The target was an SCP2 domain-containing protein from Actinomycetota.

Target sequence: MPQFLSPQWLTALNQAATQHPGLDDHQKPLTVGYRITDGPHWCIAFTPGAVQVLTDPTPDQDVWFITDRHTASQMAAGTLDPLAAIIDGSMTLGGDPRRLTENQAVADQLSSLLADVPQD

Starting nanobody sequence: QVQLQESGGGLVQAGGSLRLSCAASGSIDFILLMGWYRQAPGKQRELVAHSFYYGGPIYADSVKGRFTISRDNAKNTVYLQMNSLKPEDTAVYYCNALVMYSGEEAKLYWGQGTQVTVSS

A model of the two together, with the target as the first chain:
């Protein structure tokens, strides 16, 4: 299994992303950014008909999360709630999360994608 | 700036009820989260309840079934109905709000607290 947040992990994440339908033809592109301060940066781009993981995140991310490896690992292991991390300052949220909540299909695809990637 | 004003605290006998209110005012674009925390003397601050804009409420195990959080988004106000109060519920209760601003990092605001004292 690829190590969490490794280049191989990101490749697996992108391979999983290709299994999702992305947006309907009428919907505007949506980009969710992730920045691990002592690790990788990436984004997940939703476009009509596609979902892609990009390791060079664009400057126009609609919503983004900033955290560190330790915090990200605790959340992935289920020992730290993401809302708790935002409240205690170990994870920063920015942009406009209404873009996610306005599109349940995007929220579902994002959640399924992050759950499907194997980790240690 | 955002200001949070708690009200509704006081002295109550064990088994009694109180209703806390917290109103947010100021420069508000969108409140993603409003919540209640409490801190008893000599203890660390702990979560009581969160009201997420798009999800169901989250409660600490120690208050489930006794406390109910609710939110009036039109008034930017969160409430905590506290029933079957116990002496161990004695604490200063703090309201918080995670406020989103377009294109910026979210900001977390705290109220100044309201004392709840439950006598045996």
């Amino acid at each position: 299994m690829p190590q969490f947040l490794s280049p191989q992990w990101l490749t697996a994440l992108n391979q999983a992303a290709t299994q999702h339908p992305g947006l309907d033809d009428h919907q505007k592109p949506l980009t969710v950014g992730y920045r691990i301060t002592d690790g990788p940066h990436w984004c997940i781009a939703f476009t009509p008909g596609a979902v892609q993981v990009l390791t060079d995140p664009t400057p126009d991310q609609d919503v983004w999360f900033i955290t560190d490896r330790h915090t990200a690992s605790q959340m992935a292991a289920g020992t730290l709630d993401p809302l708790a991390a935002i409240i205690d300052g170990s994870m920063t949220l920015g942009g406009d999360p209404r873009r996610l909540t306005e599109n349940q299909a995007v929220a579902d695809q994002l959640s399924s994608l992050l759950a499907d990637v194997p980790q240690d | 700036q955002v200001q949070l004003q708690e009200s509704g605290g006081g002295l109550v006998q064990a088994g009694g009820s109180l209703r806390l209110s917290c109103a947010a005012s100021g420069s508000i674009d969108f409140i993603l989260l409003m919540g209640w925390y409490r801190q008893a003397p000599g203890k660390q601050r702990e979560l009581v309840a969160h009201s997420f804009y798009y999800g169901g409420p989250i409660y600490a195990d120690s208050v489930k079934g006794r406390f109910t959080i609710s939110r009036d988004n039109a008034k930017n106000t969160v409430y905590l109905q506290m029933n079957s109060l116990k002496p161990e519920d004695t604490a200063v209760y703090y309201c918080n709000a995670l406020v989103m601003y377009s294109g910026e990092e979210a900001k977390l605001y705290w109220g100044q607290g309201t004392q709840v004292t439950v006598s045996s």

All structures and changes in binding described here were predicted by computation, and none was measured.

The first round put glutamine in place of Glu105 in the binder's CDR3, and the modelled interaction got weaker. The glutamate had rested against target Thr92, whereas the variant could not be placed reliably on the target. Because glutamine is nearly the same size but neutral, the negative charge may have mattered.

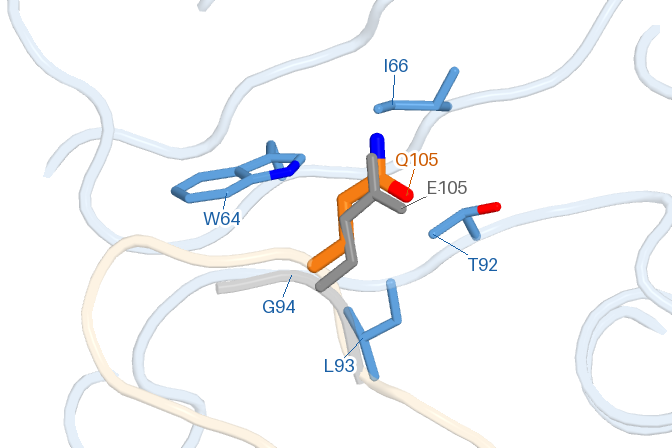
Glutamine (new side chain, orange) in place of binder Glu105 (old side chain, gray), with target Trp64, Ile66 and Thr92 in blue. Each close-up shows one of several predicted models, with close polar atoms joined by dashes; a bond that most other predictions lack is treated as absent in the text.

With valine in place of Leu108, also in CDR3, the design of round 2 ranked higher and became the current lead. Both side chains packed against target Ile87, while binder Leu32 lost its contact with target Pro97. The shorter, branched valine may have fitted this hydrophobic spot more comfortably, although the contacts alone did not explain the gain.

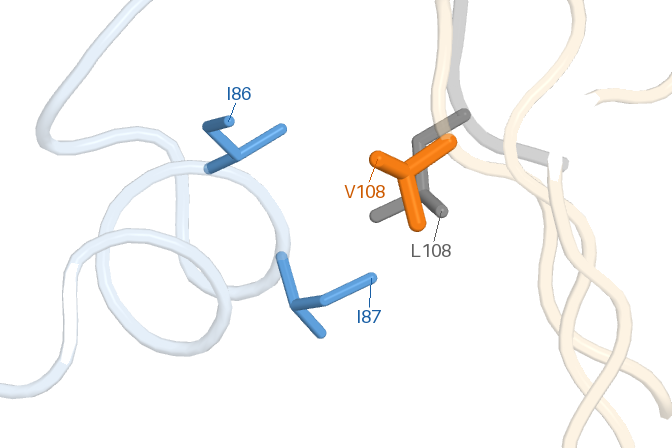
Valine in place of binder Leu108, beside target Ile86 and Ile87.

Round 3 tried threonine in place of Leu98 in CDR3 and came out far behind in the prediction. Leucine had lain against target Ile86, and the variant had no dependable binding pose. A smaller, partly polar side chain probably covered that nonpolar surface poorly.

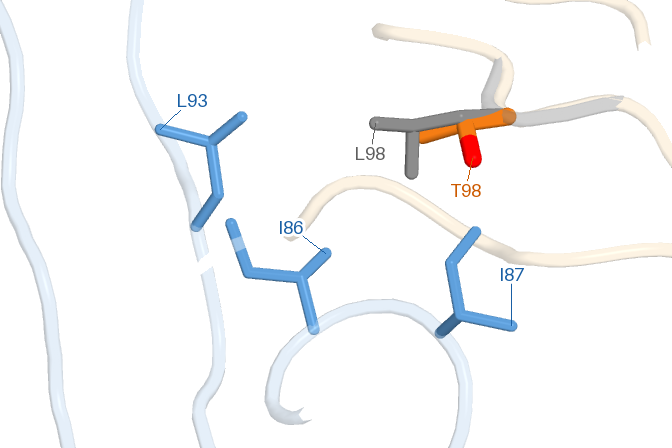
Threonine in place of binder Leu98, overlaid on the earlier design's pose, with target Ile86, Ile87 and Leu93.

Phenylalanine in place of Glu105 made the modelled interaction much weaker in round 4. Where glutamate had touched target Thr92, no trustworthy contacts could be assigned to its replacement. Like glutamine, phenylalanine removed the charge, and its bulky ring may have added a further penalty.

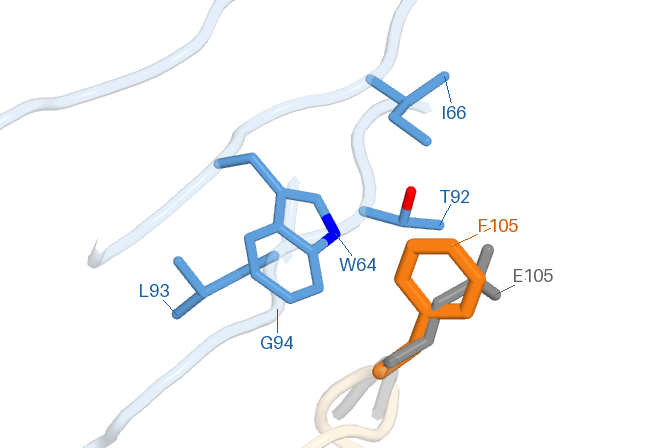
Phenylalanine in place of binder Glu105, with target Trp64, Ile66 and Thr92.

Round 5 combined two CDR3 substitutions, proline in place of Gly103 and tyrosine in place of Val108, and ranked far lower. The glycine had grazed target Trp64 and Gly95, and the valine had met target Ile87, but the variant's placement was uncertain. Proline could have distorted the loop, or tyrosine crowded the target helix; the two effects could not be separated.

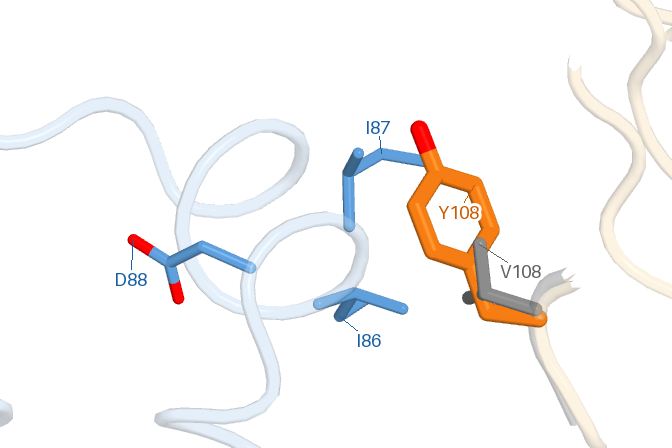
Tyrosine in place of binder Val108, overlaid on the earlier design's pose, with target Ile86, Ile87 and Asp88.

In round 6, serine in place of Tyr54 in CDR2 and tyrosine in place of Ser102 in CDR3 left the prediction essentially unchanged. Position 54 gave up its packing against target Arg98 and Thr101, while position 102 went from brushing target Gly95 to leaning on Asp96. The loss and gain may have cancelled, or both may have been minor. Neither substitution was kept.

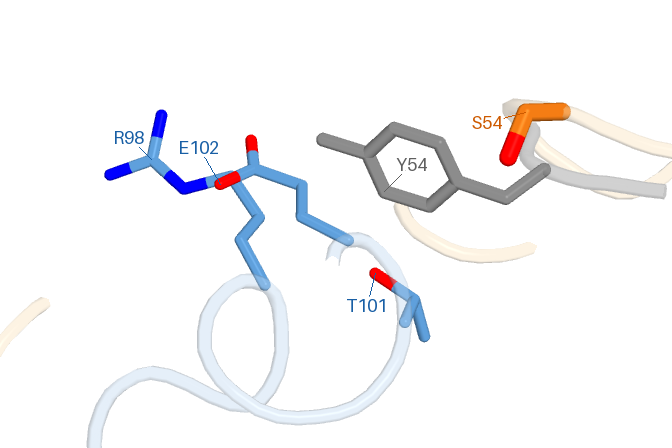
Serine in place of binder Tyr54, near target Arg98, Thr101 and Glu102.

Round 7 introduced tryptophan in place of Phe52 in CDR2 and tyrosine in place of Met100 in CDR3; the design ranked lower. Position 52 shifted from target Leu83 to Thr101, and position 100 traded target Leu93 for Asp96 while keeping Pro97. Binder Leu32, Tyr37 and Glu105 gained packing, but the backbone hydrogen bond between binder Glu104 and target Gly95 disappeared. The larger rings may have displaced CDR3 at a cost the added packing did not repay.

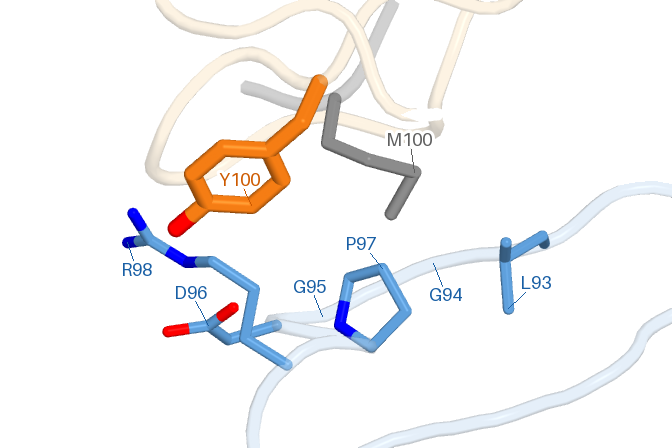
Tyrosine in place of binder Met100, along the target segment from Leu93 to Arg98.

Asparagine in place of His50 in CDR2 ranked about level with the current lead in round 8 and was not adopted. Histidine had packed against target Leu83, which the smaller asparagine scarcely reached, suggesting that this particular contact contributed little.

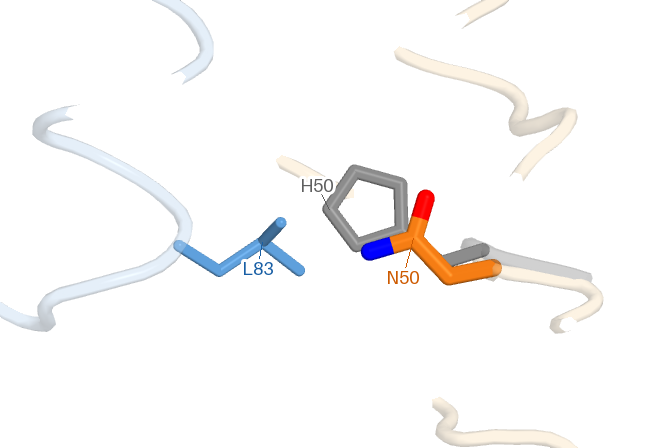
Asparagine in place of binder His50, next to target Leu83.

Round 9 put arginine in place of Leu98 and aspartate in place of Tyr101, both in CDR3, and the modelled interaction weakened sharply. The leucine had sat on target Ile86 and the tyrosine had only skimmed target Gly95; no reliable pose emerged for the variant. A charge against a hydrophobic patch was a plausible cause, in keeping with the threonine result, though the aspartate could also have contributed.

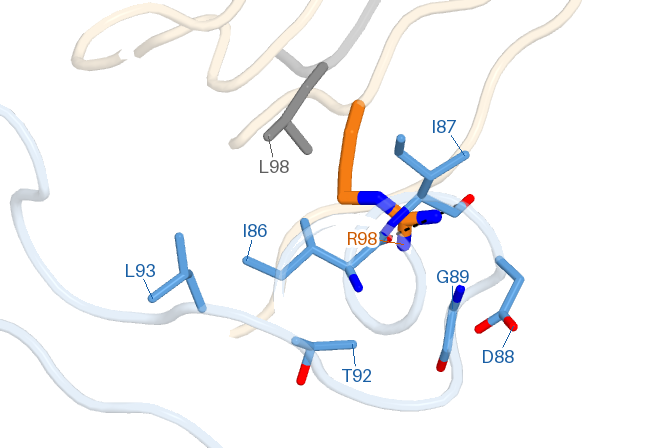
Arginine in place of binder Leu98, with target Ile86, Ile87 and Leu93.

Leucine in place of Ser102, together with leucine in place of Val108, came out behind in the prediction in round 10. Position 102 stayed peripheral, lightly touching target Asp96 and Arg98 instead of Gly95, and position 108 still met target Ile87. Binder Leu32 regained target Pro97, and binder Glu105 reached target Ile66. These extra contacts did not account for the decline, but it agreed with the preference for valine seen in round 2.

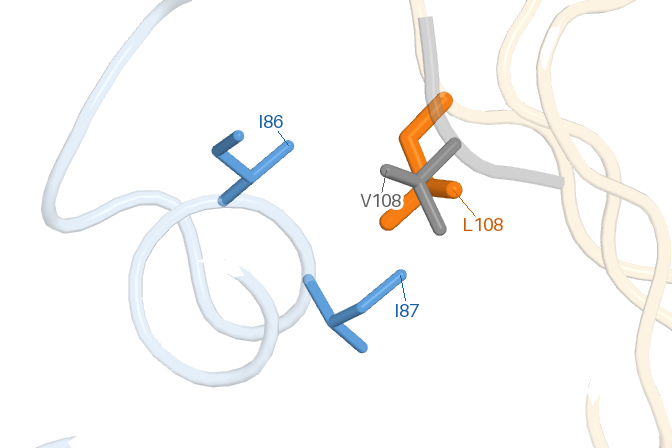
Leucine in place of binder Val108, beside target Ile86 and Ile87.

Round 11 paired glutamine in place of Ser102 with arginine in place of Glu105 and ranked lower. The glutamine made only glancing contact with target Gly95, Asp96 and Arg98, and the arginine lay against target Thr92 as glutamate had. With packing so similar, the charge reversal was a reasonable suspect, although it was not tested alone.

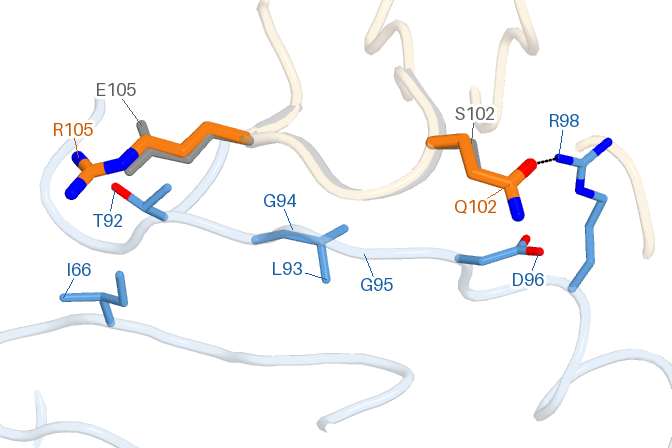
Arginine in place of binder Glu105 and glutamine in place of binder Ser102, with target Ile66, Thr92, Gly95, Asp96 and Arg98.

In round 12, phenylalanine in place of Leu98 fell far behind in the prediction. The leucine's contact with target Ile86 gave way to a complex that could not be modelled with confidence. Hydrophobicity alone therefore seemed insufficient here, and the size and shape of leucine probably mattered too.

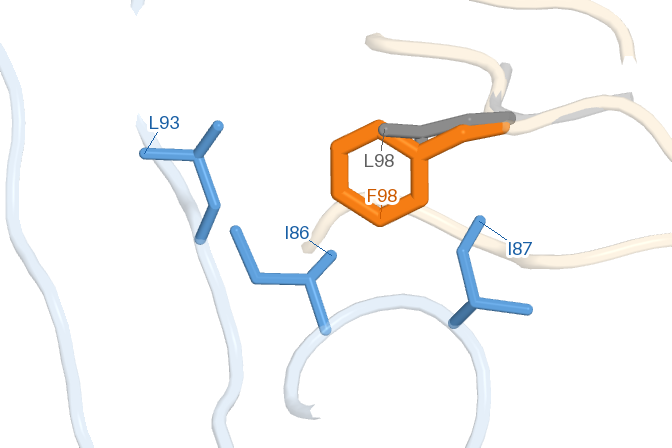
Phenylalanine in place of binder Leu98, with target Ile86, Ile87 and Leu93.

Round 13 brought alanine in place of Phe30 in CDR1 and lysine in place of Glu104 in CDR3. The modelled interaction got stronger, and both were carried into the current lead. Position 30 largely withdrew from target Arg98, while position 104 kept its backbone hydrogen bond to target Gly95. Binder Leu32 picked up target Pro97, the binder's framework Tyr37 met target Ile87, and binder Met100 moved from target Leu93 to Asp96. Either the lost bulk or the altered charge might have let the interface settle differently.

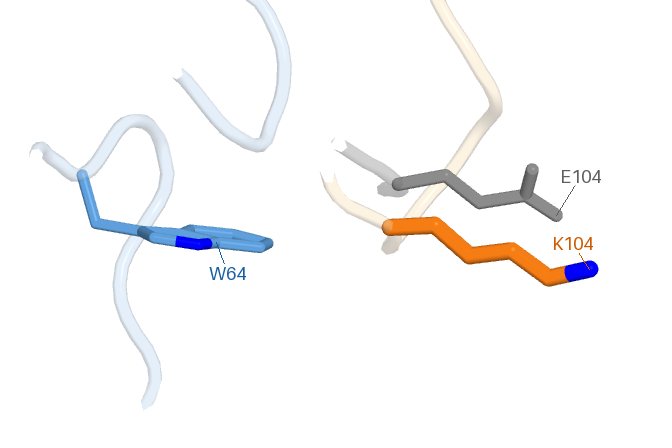
Lysine in place of binder Glu104, near target Trp64.

Tryptophan in place of Tyr101 ranked much lower in round 14. Neither residue held a persistent contact with the target, yet binder Glu105 lost the hydrogen bond to target Trp64 and the packing against target Trp64 and Ile66 that it had in the current lead. The effect was thus probably indirect, passed on through the shape of CDR3.

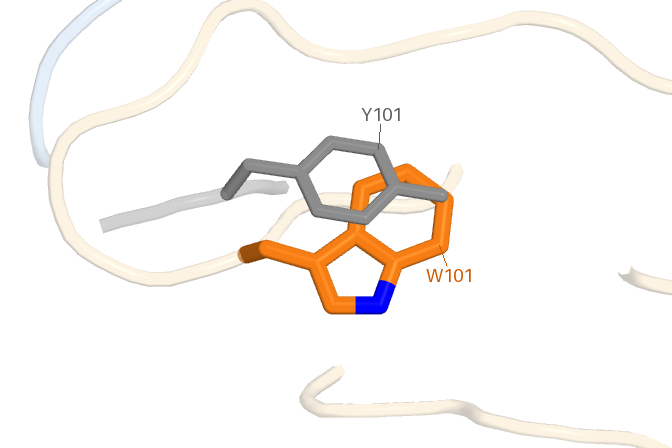
Tryptophan in place of binder Tyr101, with no target residue close enough to be drawn.

Round 15 tested aspartate in place of Glu105, which came out about even in the prediction and was not kept. The shorter acid preserved the hydrogen bond to target Trp64 and the contact with Thr92, but no longer packed against target Trp64 or Ile66. Together with the earlier replacements, this suggested that charge and hydrogen bonding counted for more than reach.

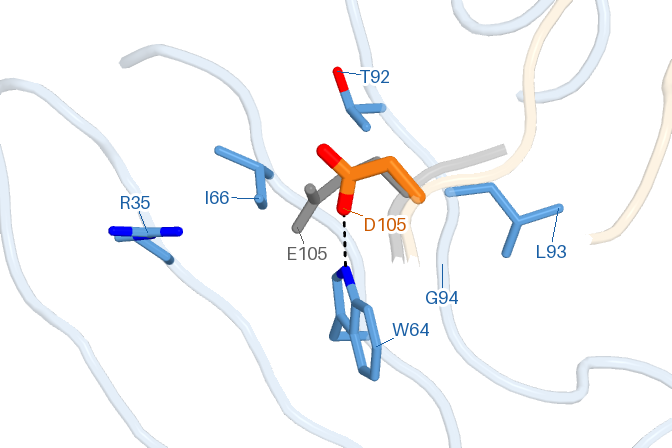
Aspartate in place of binder Glu105, with target Arg35, Trp64, Ile66 and Thr92.

With leucine in place of Ala30 and methionine in place of Lys104, the modelled interaction became far weaker in round 16. Leucine restored packing against target Arg98, and methionine retained the backbone bond to target Gly95, but binder Glu105 lost its hydrogen bond to target Trp64. That loss echoed round 14 and may have underlain the drop, though neither substitution could be singled out.

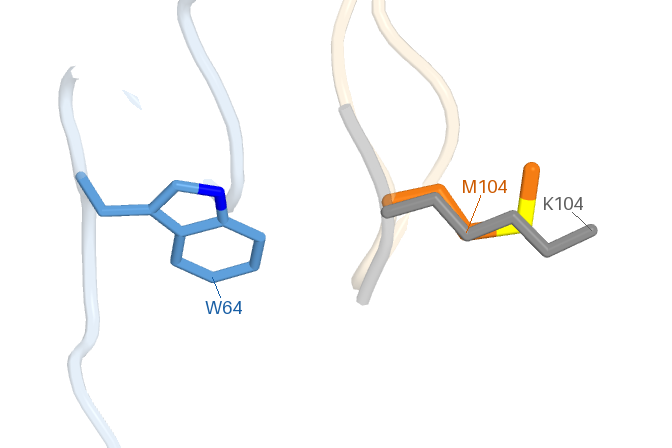
Methionine in place of binder Lys104, near target Trp64.

Round 17 set threonine in place of Tyr54 and glutamine in place of Lys104. The design came out ahead in the prediction and became the current lead. Threonine only brushed target Thr101, where tyrosine had packed, and glutamine maintained the backbone bond to target Gly95. Binder Tyr53 now lay against target Arg98 and hydrogen-bonded to its backbone and to target Thr101, while binder Tyr37 left target Ile87. A smaller neighbour may have made room for Tyr53, but serine at position 54 had brought no such gain in round 6, so threonine's shape or the other substitutions could have mattered.

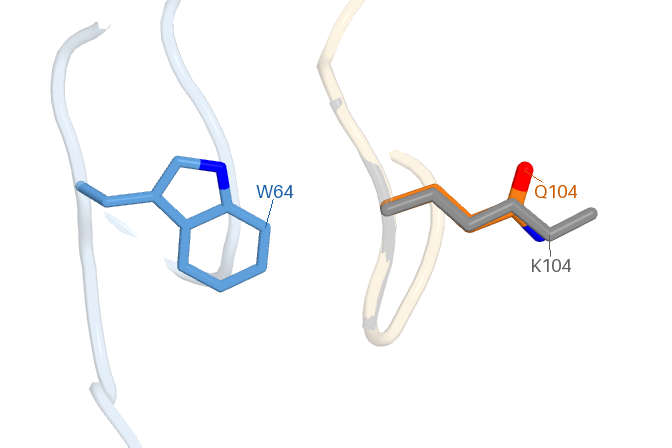
Glutamine in place of binder Lys104, near target Trp64.

In round 18, glycine in place of Ala106 in CDR3 ranked lower. The backbone hydrogen bond to target Leu93 survived, but alanine's packing against that residue was lost. Binder Met100 and Val108 gained contacts, whereas binder Leu32 and Leu33 parted from target Arg98 and Leu83, respectively, and binder Tyr53 lost its bond to the target Arg98 backbone. The methyl group probably both filled space and restrained the loop.

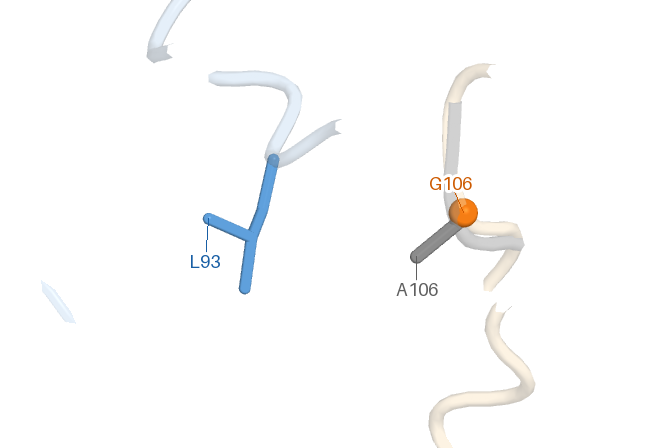
Glycine in place of binder Ala106, next to target Leu93.

The best design overall was that of round 17, with alanine in place of Phe30, threonine in place of Tyr54, glutamine in place of Glu104 and valine in place of Leu108. It ranked far higher than the starting nanobody, and its interface was predicted with moderate confidence.

Final nanobody sequence: QVQLQESGGGLVQAGGSLRLSCAASGSIDAILLMGWYRQAPGKQRELVAHSFYTGGPIYADSVKGRFTISRDNAKNTVYLQMNSLKPEDTAVYYCNALVMYSGQEAKVYWGQGTQVTVSS

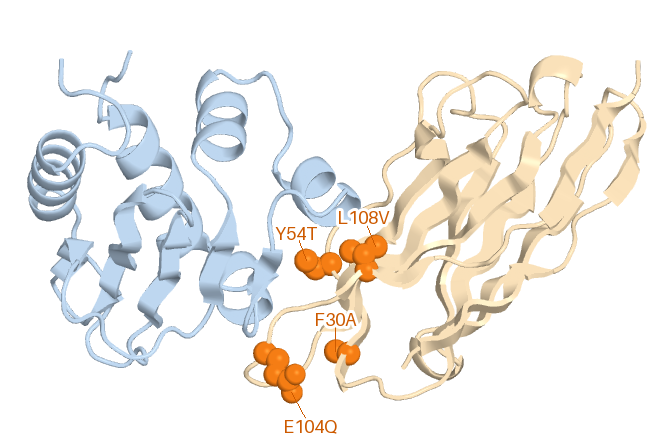
The whole final complex, with the target in pale blue, the binder in pale orange and the side chains that differ from the start as orange spheres.

Taken together, the predictions favored a binder whose CDR3 paired backbone to backbone with target Leu93 and Gly95, through positions 106 and 104. Alanine was preferred to glycine at 106, whereas the bond from 104 persisted with every side chain tried there. Between them, binder position 105 was best served by an acidic residue able to hydrogen-bond to target Trp64. The hydrophobic target residues Ile86 and Ile87 suited aliphatic partners of the appropriate size, leucine at binder position 98 and valine at 108, supported by framework Trp110. Around target Asp96 to Thr101, binder Leu32, Met100 and Tyr53 carried the contacts. Smaller residues at binder positions 30 and 54 accompanied predicted gains, though only in paired substitutions.

The predictions disfavored polar or aromatic replacements for binder Leu98, removal of the acid at 105, and tryptophan at 101 despite its lack of direct contact. They also argued against adding packing at the expense of the hydrogen bonds to target Trp64 and Gly95.